# Mutations at the interface of a minibinder and a Eubacteriales ABC transporter

Target, an ABC transporter sequence from Eubacteriales: MLQIVEVRKSYGSLVAVRDVSLEIPSGEVWALCGPNGAGKTTLLKMMAGLIPPDEGSLNWGAYGPRGDVGVFKKSVHYVPQKVALYPNLTVGETLRFFAKLRDADNLQGVLERFALLDLQNRLLRTLSGGQKQRVAVAQAFLGGGEYLLLDEPTVNLDREQADGLKEALRGFADKGGTVIISTHIADDLVSGFVNHRVLMERGSVASVS

Starting minibinder, 77 residues: KLTEKNYKESLKEIIALLEKKKKENPEDKEEFDEMLKRFEGIKSIKDFKDQLEFLYDFLAQFGGFPEFIKILKKLFL

This is the structural model for those sequences.
Amino acid sequence: MLQIVEVRKSYGSLVAVRDVSLEIPSGEVWALCGPNGAGKTTLLKMMAGLIPPDEGSLNWGAYGPRGDVGVFKKSVHYVPQKVALYPNLTVGETLRFFAKLRDADNLQGVLERFALLDLQNRLLRTLSGGQKQRVAVAQAFLGGGEYLLLDEPTVNLDREQADGLKEALRGFADKGGTVIISTHIADDLVSGFVNHRVLMERGSVASVS
Amino acid sequence: KLTEKNYKESLKEIIALLEKKKKENPEDKEEFDEMLKRFEGIKSIKDFKDQLEFLYDFLAQFGGFPEFIKILKKLFL
């Protein structure tokens, strides 16, 4: 269970997250929904341990980003909204780096699942936006992990790729994992797929459905 | 390839890179300061390895950097 208690985050005079409390059970897929500027990315970055809250707390269960960091990063995998651009790394080098850091043994399976075997020797700068997104998503499935956090993961995916991602995320949750994605309210990814939706407005939770 | 000597050298390079990129990205100053705090606090090779994924995720948002790619290749490839 991920517990978020009265978290707040400001950047100067901008309050990006105002007073957010959420309890997200294991084995579920949740969506953070809302317009740009609603606080989704900031909340996801706090869940990913990239930034601390100014007030309140986040609890991932046994470990946090300030405890055993190695255990935390093996447990919590993050895909940012802005696709990673390491132009002079190949697909294979990129995924091997994550596999080595997480002591993952599933690299071959991930390459197969995301149709990346034929792209392994390609430099990231040579890939389409959709291919880069596929690499970014694939890295999140390296290792066991307990949490997958994805910021607008379908933005460069066609329908078949989005359906494949949904199937992968559901499978992760069915094995007891926790999935949190950010998206727009009308995104096809959310409809009929997630367990709950969190509507965010101006840094706050407007509703949970 | 990751050794007691080369992690310390790479640590200094990473801190310098983060300070340079902080100046270039004033809108993200707090995030750079958090990352600097993580790396300035490193006292062991295990801690260094553990923090690298946070750095990778962070720097990916800015398009990556030749200096960081060079460090990754030296340490892991």

The target site includes a hydrophobic patch formed by Phe97, Phe98 and Leu101, beside a loop carrying Ala84, Tyr86 and Leu89. Charged residues nearby include Lys45, Asp68, Lys73, Arg102 and Asp103. The binder faces this site mainly with helices 3 and 4.

Every structure and binding outcome here comes from computation, not experiment. Each variant is made from and compared with the current lead, initially the starting design. Mutations are always in the binder.

## The junction of helices 3 and 4

With glutamate in place of Gln61 and leucine in place of Phe65, the first variant comes out ahead in the prediction. Glu61 replaces a hydrogen bond to target Lys45 with a salt bridge, a natural pairing for that positive side chain. Leu65 grazes target Ala84 and Tyr86, where phenylalanine had no consistent contact. Either change could account for the gain, and both are carried forward.

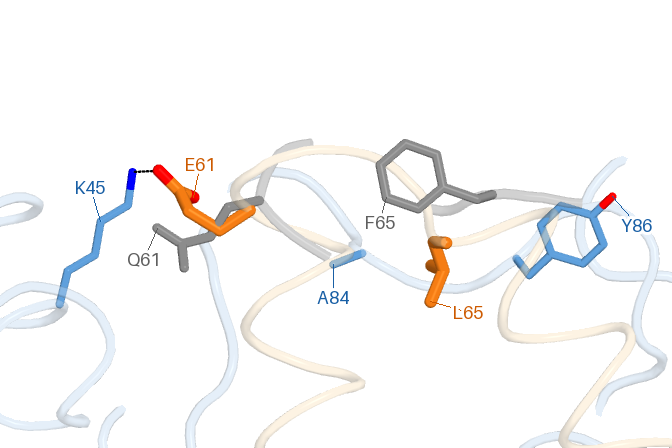
Glu61 and Leu65 near target Lys45, Ala84 and Tyr86, with the earlier binder overlaid on the new pose; in all close-ups, old side chains are gray, new ones orange and target residues blue. These views use one predicted model apiece and draw its polar contacts as dashes; the text follows the consensus of the predictions, so the two can differ.

Proline in place of Asp57, together with arginine in place of Leu65, gives a poorer predicted binder. Pro57 touches target Tyr78 and Pro80 but gives up the salt bridge to target Lys73, while Arg65 finds no lasting partner. The binder shifts, and its Leu52 leaves target Leu101. Lacking a backbone NH, proline may also disturb helix 3. The lead is unchanged.

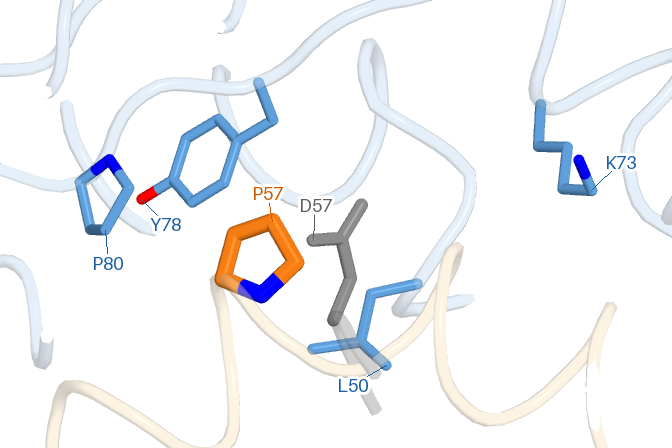
Proline in place of Asp57, with target Leu50, Lys73, Tyr78 and Pro80.

## Helix 3 near target Leu101 and Val69

Glutamate in place of Leu52 brings a large predicted loss, and the variant is dropped. Leucine rests against target Leu101, whereas with glutamate the complex cannot be modelled reliably. The likely cause is the cost of pressing a charge against a hydrophobic side chain.

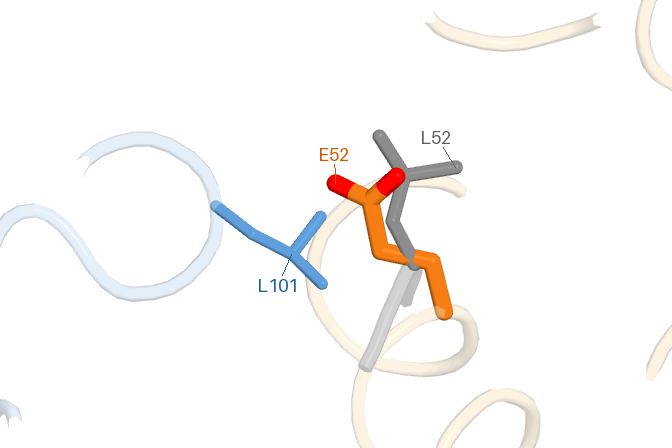
Glutamate in place of Leu52, with target Leu101.

A variant with tyrosine in place of Asp50 and glutamate in place of Phe54 scores below the lead in the prediction. Tyr50 removes a negative charge close to target Asp68 and hydrogen-bonds to target Lys74. Glu54, however, keeps only target Lys73 from the phenylalanine's contacts, losing Gly49 and Val69. The lost nonpolar packing may outweigh any relief of repulsion. Neither mutation is kept.

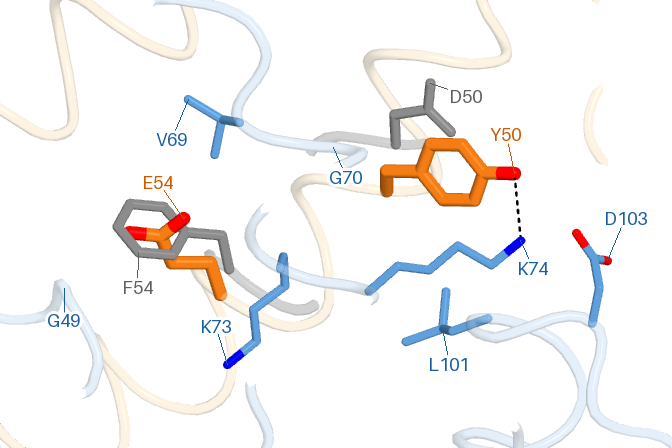
Tyrosine in place of Asp50 and glutamate in place of Phe54, with target residues including Gly49, Val69, Lys73 and Lys74.

## Helix 4 and the Tyr86 loop

Predicted affinity rises with tyrosine in place of Pro66 and methionine in place of Ile69. Tyr66 retains the contact with target Tyr86 and extends to Pro87. Met69 also stays against Tyr86, while exchanging target Leu89 for Phe97. A broad ring and a flexible nonpolar chain plausibly suit this aromatic surface, though their contributions are not separated. This variant becomes the current lead.

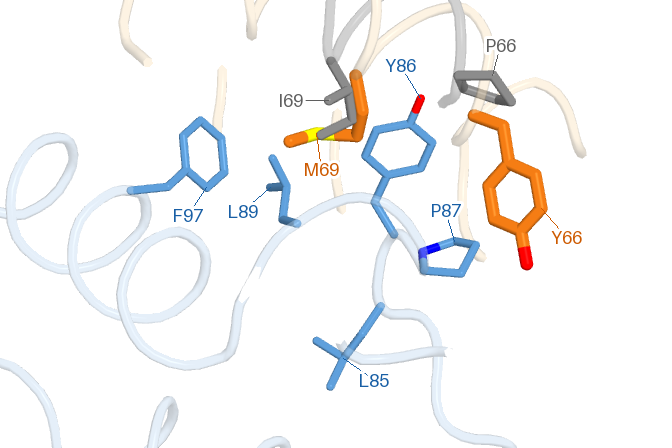
Tyrosine in place of Pro66 and methionine in place of Ile69, with target Tyr86, Pro87, Leu89 and Phe97.

## Contacts from helices 2 and 3

Methionine in place of Arg38 and valine in place of Tyr56 put the next variant far behind in the prediction. Arg38 donates a hydrogen bond to the backbone of target Pro65, which methionine's side chain cannot do. Tyr56 bonds to the backbone of target Ala84 and lies against Phe97 and Phe98; the shorter valine meets only Phe98 and Leu101. The binder moves, perhaps because these anchors are gone, and the pair is rejected.

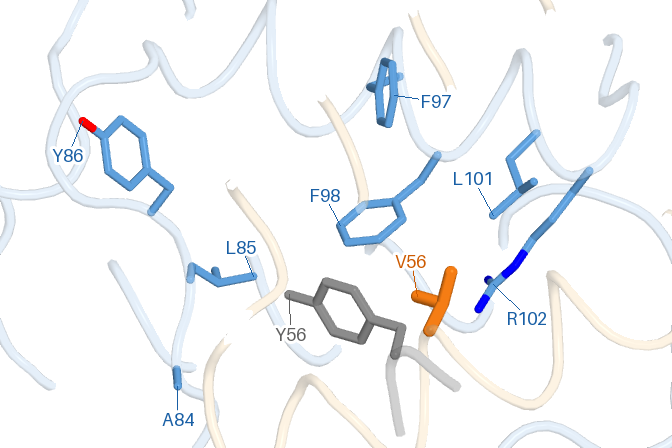
Valine in place of Tyr56, with target Ala84, Phe97, Phe98 and Leu101.

With methionine in place of Phe54 and leucine in place of Glu61, predicted binding is essentially level, so the lead stands. Met54 preserves contact with target Val69 and Lys73, trading Gly49 and Pro65 for Phe72. Leu61 still touches target Lys45, without a salt bridge. Unless the effects cancel, neither the ring at 54 nor the charge at 61 appears essential.

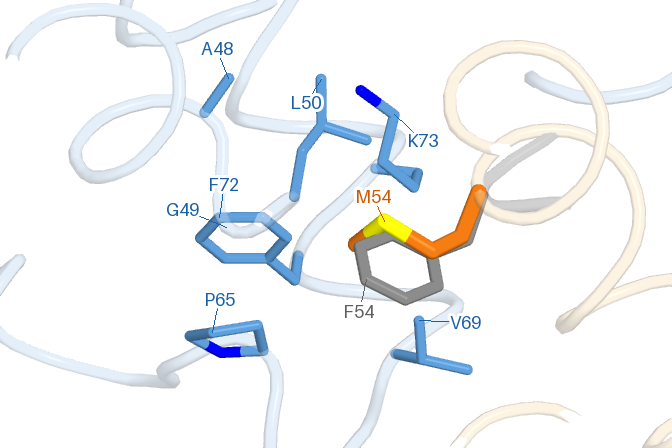
Methionine in place of Phe54, with target residues including Gly49, Val69, Phe72 and Lys73.

On helix 2, aspartate in place of Glu31 and valine in place of Glu34 make predicted affinity fall sharply. The glutamates only skim target Lys9 and Arg66, respectively. Asp31 forms a salt bridge with Lys9 and a hydrogen bond with target Tyr11, and Val34 meets target Pro52. These added contacts do not explain the loss, although both new residues are generally poorer helix formers than glutamate. The variant is discarded.

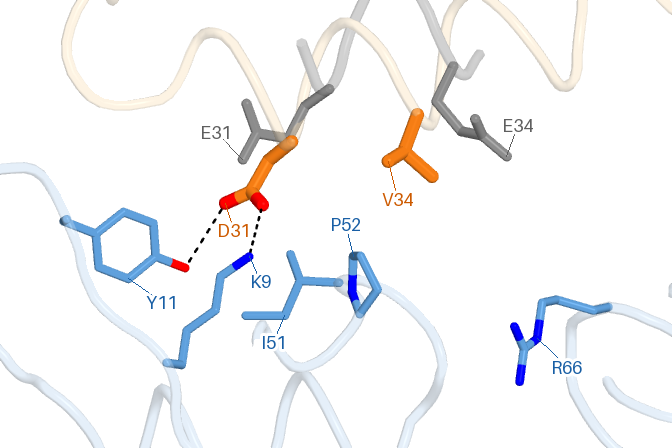
Aspartate in place of Glu31 and valine in place of Glu34, with target Lys9, Tyr11, Pro52 and Arg66.

## Around target Phe97 and Phe98

Valine in place of Leu72 yields a predicted gain and joins the current lead. Both side chains contact target Phe97. With valine, binder Leu77 also reaches target Arg96 and Phe97, while binder Lys73 loses its packing against target Leu89. The smaller side chain may let the end of the binder settle closer.

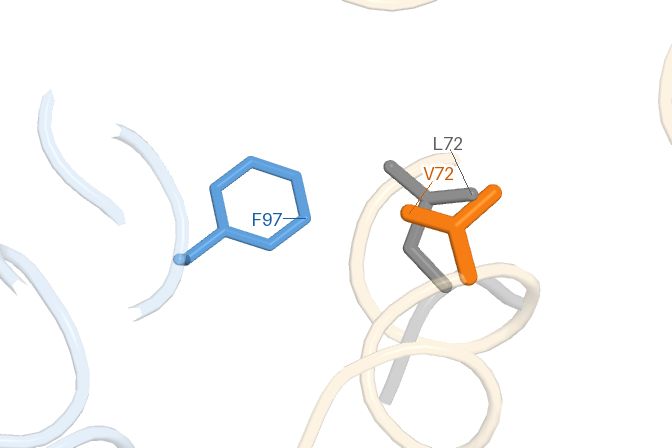
Valine in place of Leu72, with target Phe97.

Combining aspartate in place of Leu65 with leucine in place of Phe76 produces a much poorer predicted binder, which is not retained. In the lead, Leu65 meets target Ala84, and Phe76 lies against target Phe97, Lys100 and Leu101, with a backbone hydrogen bond to Lys100. The variant has no dependable bound arrangement. Either a charge beside alanine or the loss of the ring could be responsible.

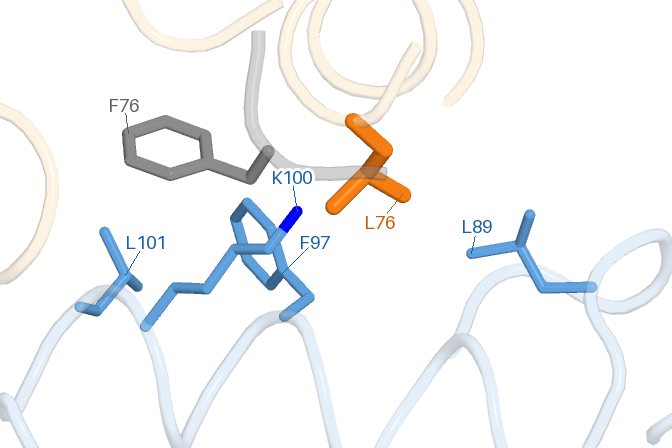
Leucine in place of Phe76, with target Leu89, Phe97, Lys100 and Leu101.

The variant with proline in place of Glu53 and arginine in place of binder Lys73 comes out far behind in the prediction. Pro53 loses the salt bridge to target Arg102 and the contact with Phe98, and the binder is displaced. Position 73 makes only glancing contacts with either residue. The proline within helix 3 is thus the likelier cause, though it is not tested alone. Both mutations are dropped.

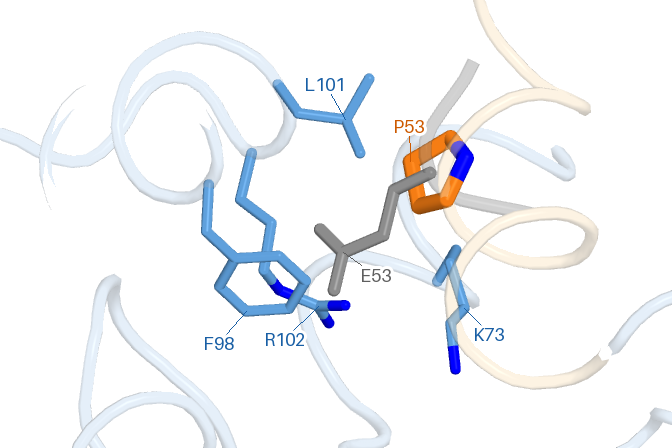
Proline in place of Glu53, with target Lys73, Phe98, Leu101 and Arg102.

Methionine in place of Phe76, made alone, causes a large predicted loss and is set aside. The ring's contacts with target Phe97, Lys100 and Leu101 give way to a complex that cannot be placed with confidence. Since the leucine-containing variant behaves similarly, hydrophobicity alone seems insufficient here, and a flat, rigid ring may be needed.

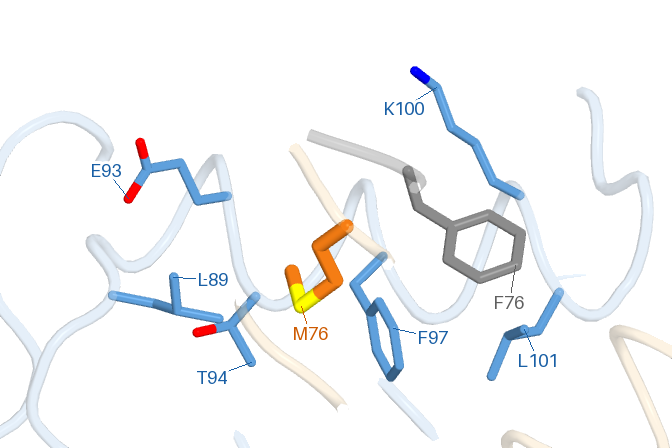
Methionine in place of Phe76, overlaid on the earlier design's pose, with target residues including Phe97, Lys100 and Leu101.

Aspartate in place of Glu53 and isoleucine in place of Met69 leave predicted affinity about the same. Asp53 maintains the salt bridge to target Arg102, touching Leu101 instead of Phe98. Ile69 meets target Tyr86 and Phe97, just as methionine does. Conserving the charge and the nonpolar character appears sufficient, and the lead stays as it is.

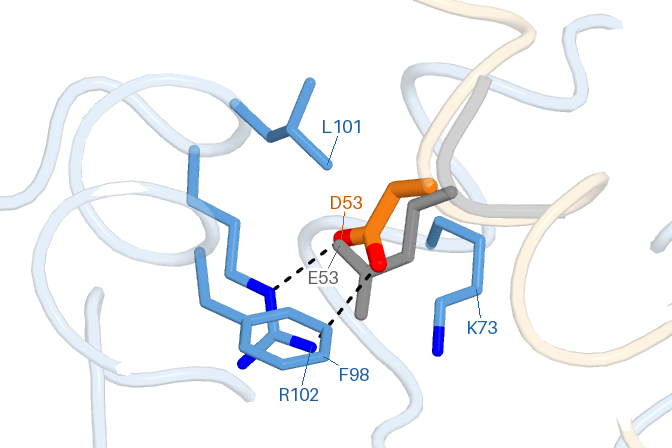
Aspartate in place of Glu53, with target Lys73, Phe98, Leu101 and Arg102.

## Near target Tyr86, Glu93 and Val69

Glutamate in place of Lys70 makes little difference to the prediction and is not adopted. Lysine only brushes target Tyr86, whereas glutamate lies against it and accepts a hydrogen bond. That bond may simply replace one with water, bringing little net benefit.

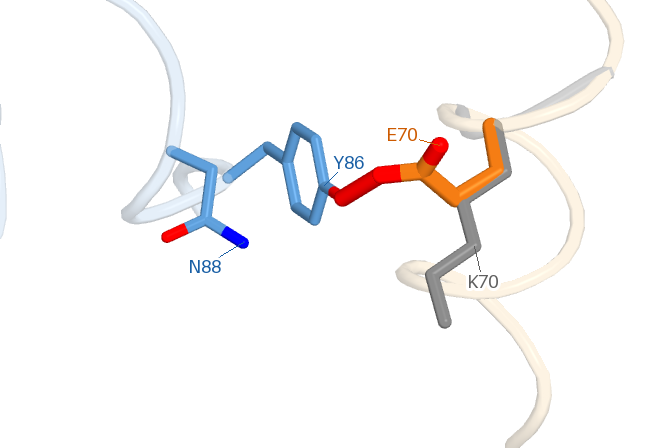
Glutamate in place of Lys70, with target Tyr86 and Asn88.

With glutamine in place of Glu61 and tyrosine in place of Leu77, the variant scores far below the lead in the prediction. Gln61 touches target Lys45 without the salt bridge. Tyr77 hydrogen-bonds to the backbone of target Glu93 and Phe97 but loses leucine's packing against Arg96 and Phe97. The earlier tolerance of leucine at 61 points to the bulkier tyrosine as the cause, without proving it. Neither change is kept.

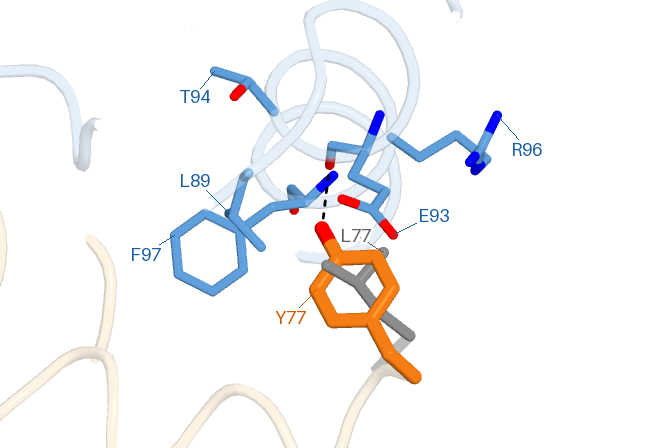
Tyrosine in place of Leu77, with target Leu89, Glu93, Arg96 and Phe97.

Methionine in place of Gln51 matches the lead in predicted binding and does not replace it. Both residues contact target Val69, so a more hydrophobic chain seems to add little there. A new salt bridge between binder Glu34 and target Arg66 brings no evident benefit either.

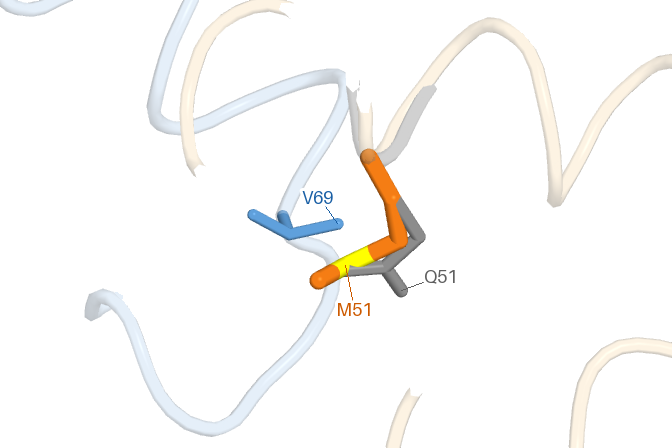
Methionine in place of Gln51, with target Val69.

## The final complex

The best design is the variant that introduced Val72, which also carries Glu61, Leu65, Tyr66 and Met69. It is a far better predicted binder than the starting design, and its interface is modelled with confidence.

Final sequence: KLTEKNYKESLKEIIALLEKKKKENPEDKEEFDEMLKRFEGIKSIKDFKDQLEFLYDFLAEFGGLYEFMKIVKKLFL

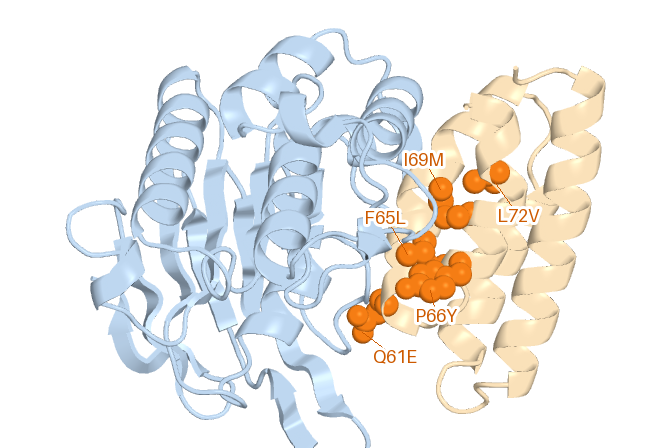
The final complex, with the target pale blue, the binder pale orange and side chains that differ from the start as orange spheres.

## What the target asks of a binder

The predictions favor close nonpolar packing over target Phe97, Phe98 and Leu101. Single mutations give the firmest evidence, supporting leucine over glutamate at binder position 52, phenylalanine over methionine at 76, and valine over leucine at 72. Paired mutations suggest keeping Tyr56 and Leu77, and covering the target's Tyr86 loop with Leu65, Tyr66 and methionine or isoleucine at 69. At 54, either phenylalanine or methionine appears to suit target Val69.

Around this core, the favored designs place an acidic residue at 53 against target Arg102, Asp57 against target Lys73, and Arg38 against the target backbone. Glu61 complements target Lys45 but seems replaceable by leucine, while positions 51 and 70 tolerate the changes tried.

The predictions argue against charge at 52 and, less directly, against charge at 54 or 65, proline within helix 3, and the Asp31–Val34 pair on helix 2. Extra hydrogen bonds and salt bridges do not reliably improve predicted binding, so preserving the fit of the hydrophobic core is the better-supported priority.